# Substitutions in a nanobody directed at an ABM domain-containing protein

The target was an ABM domain-containing protein.

Target sequence: METDQARAIHLKLRCRGPDGQDLIDYLREAAPFYQELPGVTIRLLRNVERPGEFVEIVEYATREAFDADQIRIAEDQQMLKLLGRWRALLTDPPVVEHYEDISTSIG

Starting nanobody sequence: QVQLVETGGGLVQAGGSLRLSCAASGRTSSIAAVAWFRQAPGTEREFVALIVGEKVTKYADSVKGRFVISRDNDKNMAYLQMNSLKSEDTAIYYCGAAPYYIGGGELRGEDVNYWGQGTQVTVSS

Modelled complex:
């Protein structure tokens, strides 16, 4: 019954350097690879008051897309290399929040 | 919320085997990864094994080749088969669940959202 709900992961990031340009450059390169998996969309929000802080949002159109990306994150060699570079851009581990999209409940 | 209950701990001779079980209830569809951790007296809780989905497994070096993690999502169960047990495996074993695996090999304790109460494993010489 709960098998196909859309999901989103919010990754709250604190970047090295004064304005986080390295993260922006990283995602320009990496986001096309992330989005090769059907149903995966990347959004990036920058904190206007603290420009080195971001929320990276990974949106999954279906539970199947989420599950497939979890496997890719766990074992795909290119993803492992990209995640190593991504972690090196951060001063702290990301804060992770997991949401289901319940927008159909409001309209 | 997710509740986790470990079973299968006990006393075993060195060289022996035990199988731990972790039963999940509640919002179990939210779980992406299940892990086992352990804690011996006077130490920090340490990573033992992880399974993502029902497929990708990762192990601490100290248990690799001796322990096997598995998961049966239809039954909401995860298992840790522990073989060739050694006295240094003596610890309280905890099952943990995460709604999202962020990658990077092991799972850190701070990435675990739900913990069981633990089950004691004692390995005698």
């Amino acid at each position: 019954m709960e098998t196909d709900q859309a999901r989103a992961i919010h990754l709250k990031l604190r970047c090295r350097g004064p304005d986080g340009q390295d993260l922006i450059d990283y995602l320009r390169e990496a986001a096309p690879f992330y989005q090769e998996l059907p149903g995966v969309t990347i959004r990036l929000l920058r904190n206007v008051e603290r420009p080195g802080e971001f929320v990276e949002i990974v949106e999954y159109a279906t539970r199947e897309a989420f599950d497939a990306d979890q496997i890719r994150i766990a074992e795909d060699q290119q993803m492992l290399k990209l995640l190593g570079r991504w972690r090196a851009l951060l001063t702290d581990p990301p804060v992770v929040e997991h949401y289901e999209d319940i927008s159909t409940s409001i309209g | 919320q997710v509740q986790l209950v470990e079973t299968g701990g006990g006393l075993v001779q060195a060289g022996g085997s035990l199988r731990l079980s972790c039963a999940a209830s509640g919002r179990t569809s939210s779980i992406a990864a299940v892990a086992w951790f352990r804690q011996a007296p006077g130490t920090e809780r340490e990573f033992v094994a992880l399974i993502v989905g029902e497929k990708v497994t990762k192990y601490a070096d100290s248990v690799k080749g001796r322990f096997v993690i598995s998961r049966d999502n239809d039954k909401n169960m995860a298992y840790l088969q522990m073989n060739s047990l050694k006295s240094e495996d003596t610890a309280i074993y905890y099952c943990g669940a995460a709604p999202y695996y962020i990658g990077g090999g092991e799972l850190r304790g701070e990435d675990v959202n739900y913990w069981g109460q633990g089950t004691q494993v004692t390995v005698s010489s």

All structures and outcomes were computed, and none was confirmed by experiment.

## CDR2 and the target's helical face

The first variant carried G53→L in CDR2, where glycine had made no lasting contact with the target. For this variant, binding was predicted to improve. Leucine rested against target D67 and I71, probably covering helical surface that glycine could not reach. The variant became the incumbent, the design on which further substitutions were made.

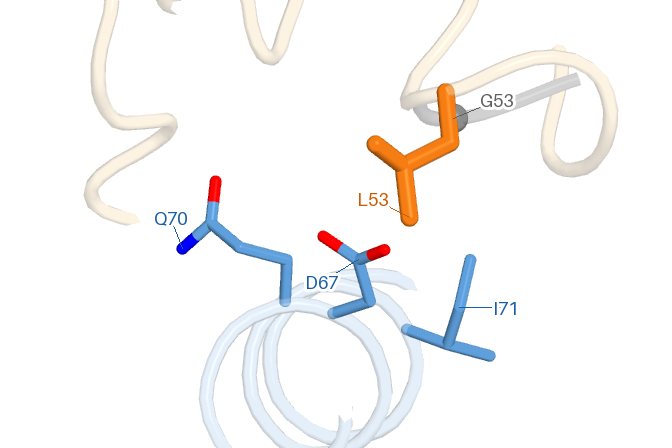
G53→L is shown with target D67, Q70 and I71 (old side chain gray, new one orange, target residues blue). These views use one predicted model apiece and draw its polar contacts as dashes; the text counts only contacts that most of the models share.

## CDR3 and its flanking loops

Y100→H and Y101→P altered adjacent CDR3 aromatics. Y100 had touched target I9, F66, Q70 and V96, while Y101 lay against target I73 and A74 and hydrogen-bonded through its backbone to Q70. Put simply, the pair made the modelled binder stick far less tightly. Histidine reached only target I9 and I73, and proline only I73. The smaller histidine ring and proline's constrained backbone, which lacks an amide hydrogen, may both have contributed.

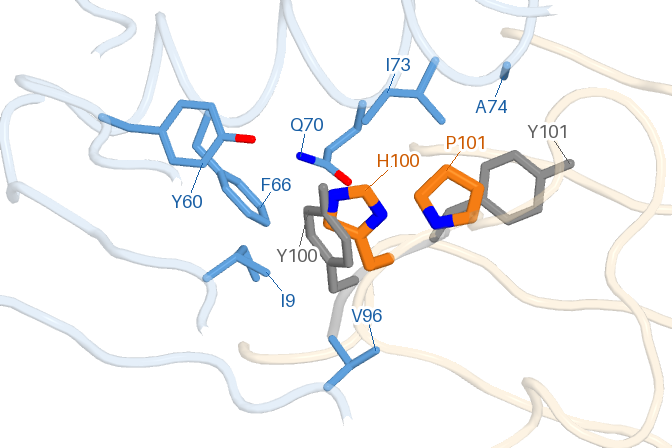
Y100→H and Y101→P are shown with target I9, F66, Q70 and I73.

Y100→L was combined with I102→L, replacing the same tyrosine and a CDR3 isoleucine that had contacted target L11, W86 and P94. When both were introduced, the predicted complex was much weaker. L100 lost target Q70, and L102 exchanged its packing for a backbone hydrogen bond to target R87. Hydrophobicity apparently did not suffice without a matching shape.

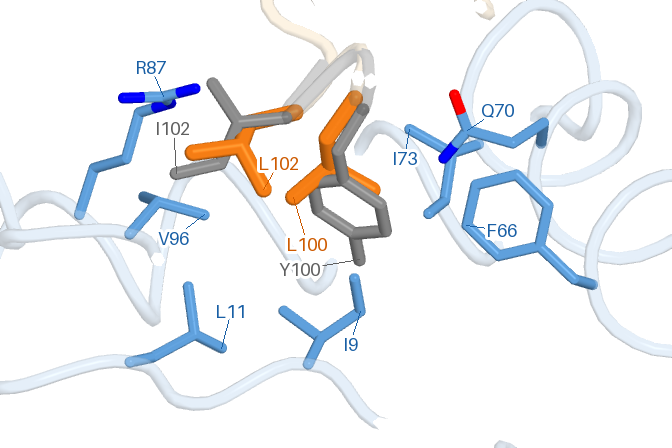
Y100→L and I102→L appear with target I9, L11, F66 and R87.

Y100→D and I102→D placed carboxylates at these two largely nonpolar contact sites. If the binder took on both, its engagement was expected to be severely impaired. No reliable bound arrangement emerged, possibly because burying two charges is costly.

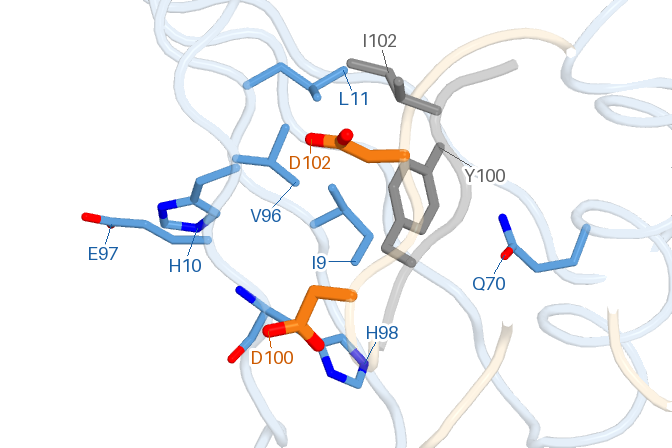
Y100→D and I102→D are overlaid on the incumbent's pose near target I9, L11 and V96.

L53→F enlarged the CDR2 residue beside target D67 and I71, and I102→Q made the contact with target L11, W86 and P94 polar. With both installed, the binder was predicted to be far inferior. F53 added target Q70, which binder A32 and V52 ceased to touch, and Q102 met only target V96. Crowding at the helix or lost nonpolar packing could have been responsible.

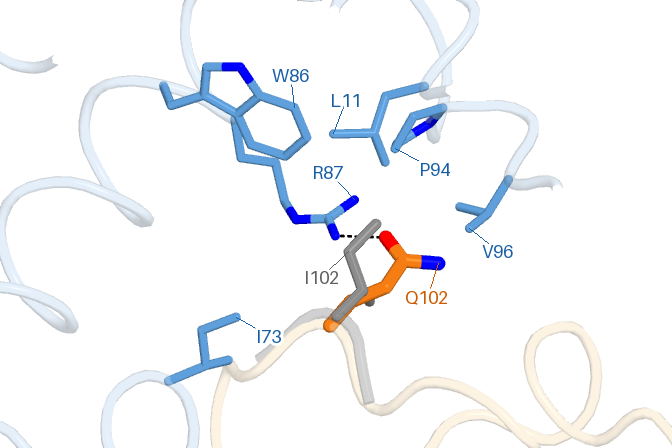
I102→Q is shown with target L11, W86, P94 and V96.

S29→Y replaced a CDR1 serine whose backbone bonded to target R63, while Y100→K removed the ring touching target I9, F66, Q70 and V96. For this variant, computed binding deteriorated sharply. Y29 kept the backbone bond and added target E2 and E100. K100 hydrogen-bonded to target Y60 but lost Q70 and V96, and binder I102 left target W86. The new contacts seemingly could not offset a charge in mostly nonpolar surroundings.

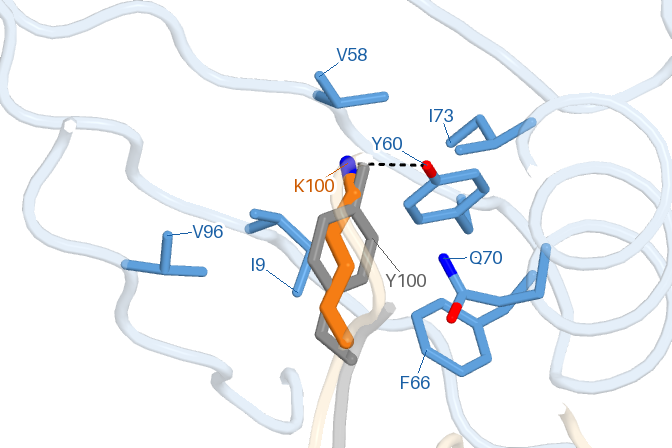
Y100→K appears with target I9, Y60, F66 and Q70.

A32→Y enlarged a CDR1 alanine lying against target F66 and Q70, and Y101→Q replaced the ring beside target I73 and A74. In short, the modelled binder held on much less tightly. Y32 formed hydrogen bonds to target R63 and D67, and Q101 retained its predecessor's partners. However, binder K58, P99 and Y100 lost target A74, H98 and F66, respectively, suggesting that the pair disturbed the surrounding fit.

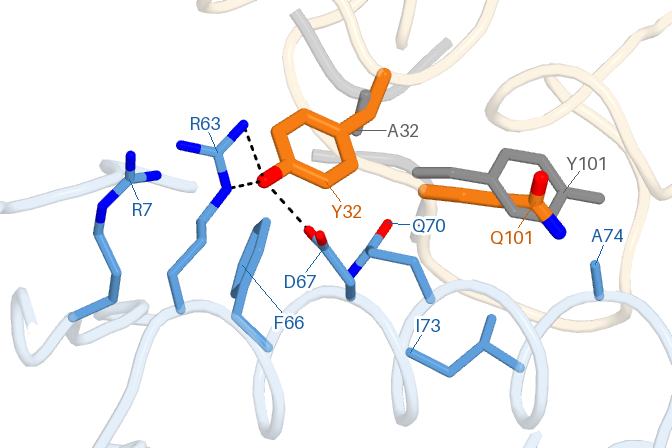
A32→Y and Y101→Q are shown with target R63, D67, Q70 and I73.

Y100→L was next paired with G103→V, at a CDR3 glycine whose backbone had bonded to target R87. When these were introduced, the computed complex was far weaker. L100 traded target Q70 for H98. V103 lost the backbone bond and touched target W86, while binder I102 left target W86 and P94. The branched valine may have displaced its neighbour, although its effect was not isolated.

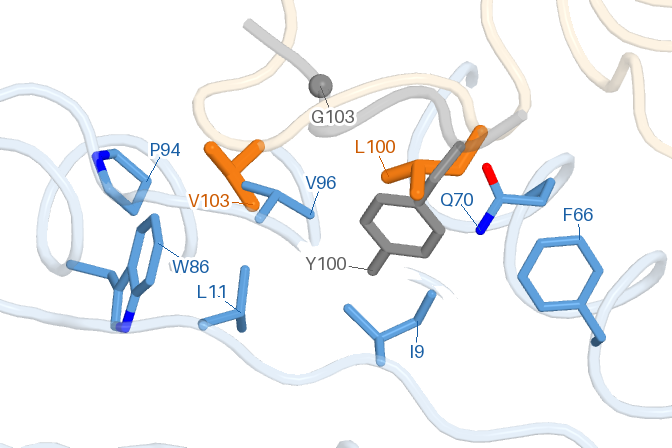
Y100→L and G103→V appear with target I9, F66, W86 and P94.

L53→W and G104→W put tryptophans at the CDR2 contact with target D67 and I71 and at a CDR3 glycine that only grazed target R87. If the binder adopted both, its engagement was predicted to suffer greatly. The binder could not be placed with confidence, so steric crowding remained only a plausible explanation.

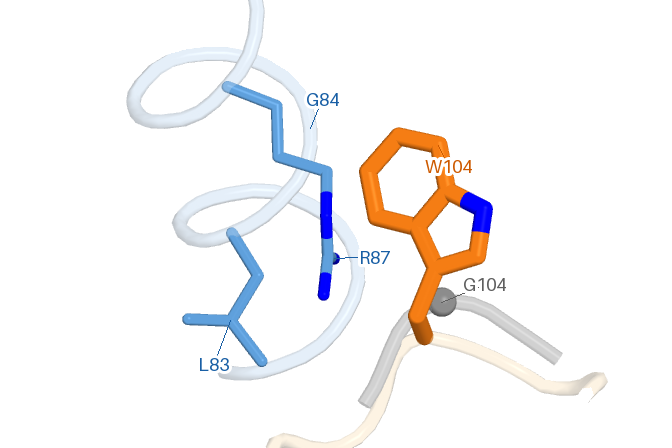
G104→W is overlaid on the incumbent's pose near target L83, G84 and R87.

L53→F, beside target D67 and I71, returned with Y100→I, at the tyrosine spanning the target's helix and strands. With both installed, the modelled binder proved markedly inferior. F53 again added target Q70, but I100 kept only the target's strand residues I9 and V96. Binder A32, P99 and I102 also lost contacts. Isoleucine was perhaps too short to bridge the site.

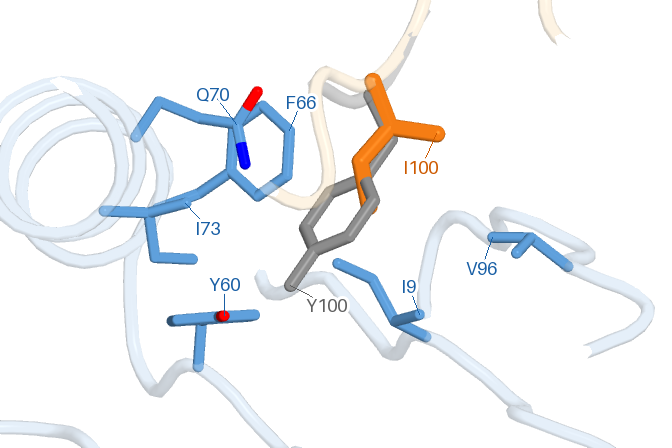
Y100→I is shown with target I9, F66, Q70 and V96.

## The CDR1 edge

S30→D added a negative charge where serine had no stable target contact. For this variant, predicted binding persisted essentially unchanged. Aspartate formed a salt bridge with target R7, whose benefit may have been cancelled by the cost of shedding water. The substitution was not retained.

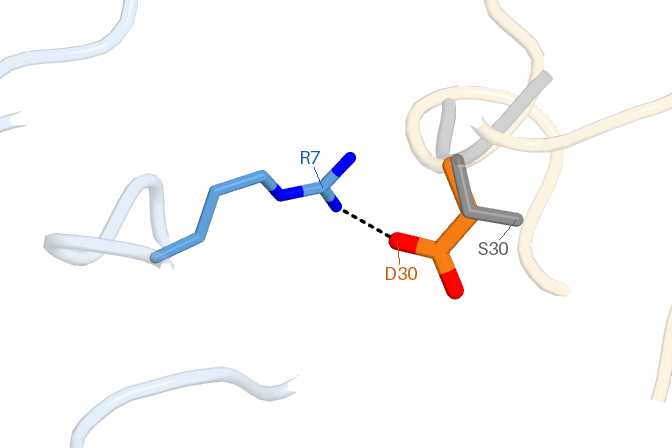
S30→D is shown with target R7.

## Contacts around target Q70 and R87

L53→F was combined with Y100→K, changing the residues that touched target D67 and I71 and target I9, F66, Q70 and V96, respectively. Put simply, the binder was expected to stick far less tightly. No dependable complex was obtained, so contacts could not explain the result.

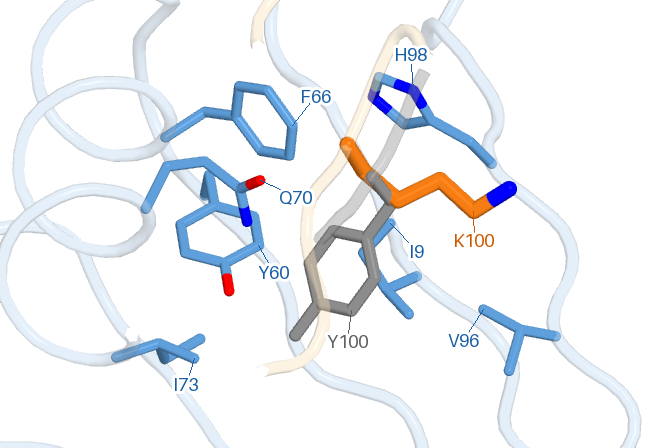
Y100→K appears with target I9, Y60, F66 and V96.

G103→S alone added a small side chain to the glycine bonded to target R87. When it was introduced, the predicted complex was weaker. Serine lost that backbone bond, and binder A32, P99 and I102 each lost some packing, despite gains at binder Y100 and E110. As with valine, a side chain here may have disfavoured a loop conformation available to glycine.

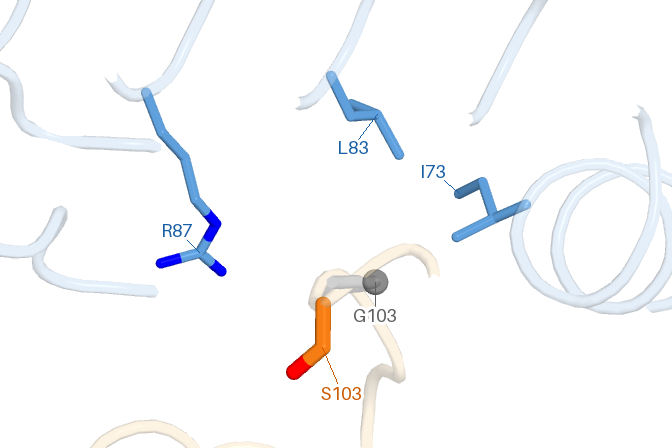
G103→S is shown with target I73, L83 and R87.

A32→S added a hydroxyl beside target F66 and Q70, while D111→E lengthened a CDR3 residue with no persistent target contact. If the binder took on both, its engagement was expected to be enhanced. S32 hydrogen-bonded to target Q70, and E111 formed a salt bridge with target R87. Binder Y100 also gained a hydrogen bond to target Y60. Both small extensions probably brought polar partners within reach, though neither was tested alone. They joined L53 in the new incumbent.

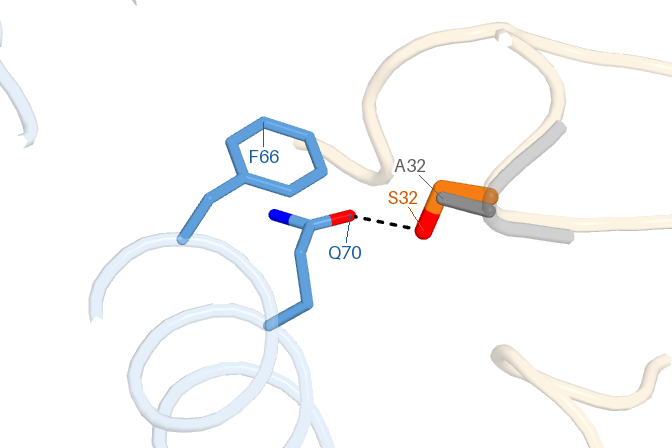
A32→S appears with target F66 and Q70.

A98→T changed a CDR3 residue without regular target contact, and Y101→F removed the hydroxyl from the ring against target I73 and A74. With both installed, the binder was predicted to be superior, and it became the incumbent. T98 still had no steady partner, and F101 kept the same packing and backbone bond to target Q70. The contacts therefore did not explain the gain.

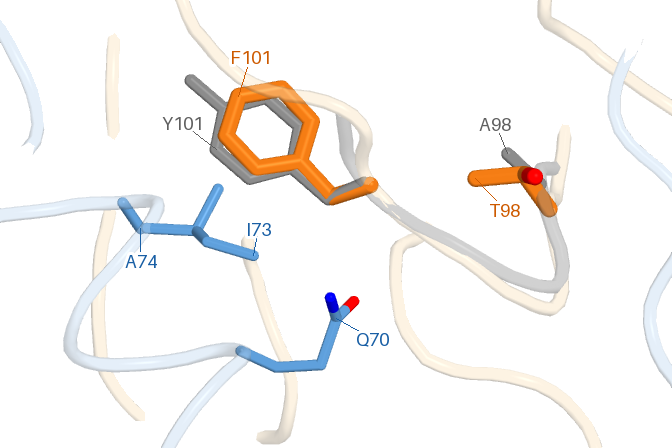
Y101→F and A98→T are shown with target Q70, I73 and A74.

## CDR1 near target R63

R27→M replaced an arginine with no consistent target contact in the incumbent, and S29→G replaced the serine bonded through its backbone to target R63. For this variant, computed binding stayed about the same, and the incumbent stood. M27 found no lasting partner, and G29 merely brushed target R7 and R63, suggesting that the backbone bond contributed little.

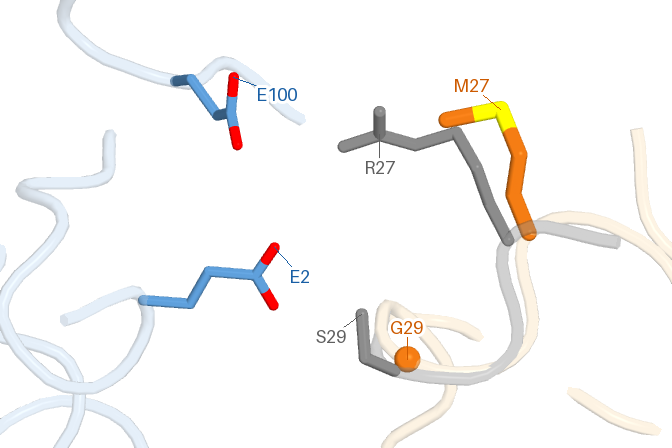
S29→G and R27→M appear with target E2 and E100.

S29→T added a methyl group to the same serine beside target R63. Put simply, the modelled binder stuck about as tightly as before. Threonine kept the backbone bond and added a hydrogen bond to target E2, which perhaps offered little advantage over bonding to water. It was not carried forward.

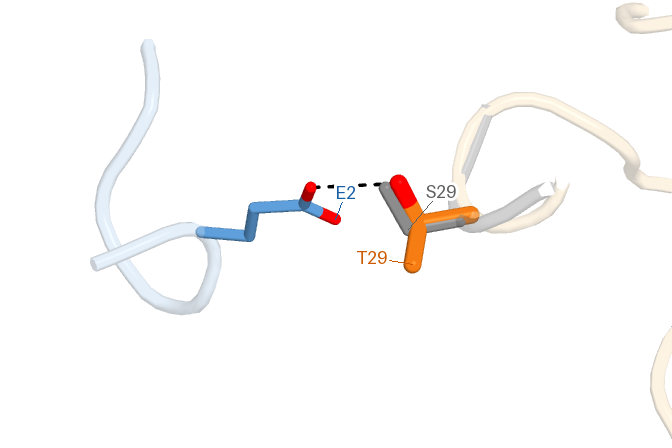
S29→T is shown with target E2.

## The complete interface

The best design carried A32→S, G53→L, A98→T, Y101→F and D111→E, and was predicted to bind far better than the starting nanobody.

Final sequence: QVQLVETGGGLVQAGGSLRLSCAASGRTSSISAVAWFRQAPGTEREFVALIVLEKVTKYADSVKGRFVISRDNDKNMAYLQMNSLKSEDTAIYYCGATPYFIGGGELRGEEVNYWGQGTQVTVSS

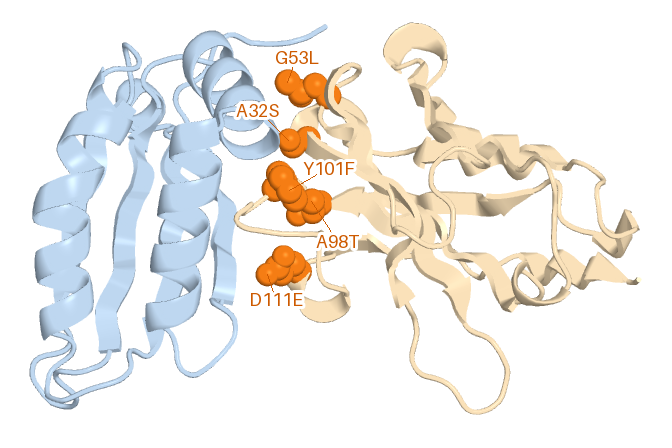
The final complex is shown with the target pale blue, the binder pale orange and the substituted side chains as orange spheres.

The predictions favoured a closely fitted, largely nonpolar CDR3 core: tyrosine at binder position 100 against target I9, Y60, F66 and Q70, an aromatic ring at 101 against target I73 and A74, and isoleucine at 102 against target W86 and V96. Every variant that replaced binder Y100 or I102 fared far worse, although each carried a second substitution. Glycines at 103 and 104 supplied backbone bonds to target R87.

Around that core, the predictions favoured leucine at binder position 53, covering the target helix alongside binder V52 and V56. They also favoured, as a pair, a small hydrogen-bonding residue at 32 facing target Q70 and glutamate at 111 facing target R87. Extra polar contacts from binder positions 29 and 30 brought no evident benefit. The predictions argued against adding a side chain at 103 and, on the evidence of paired substitutions only, against charges at 100 or 102, proline at 101, and bulky aromatics at 32, 53 or 104.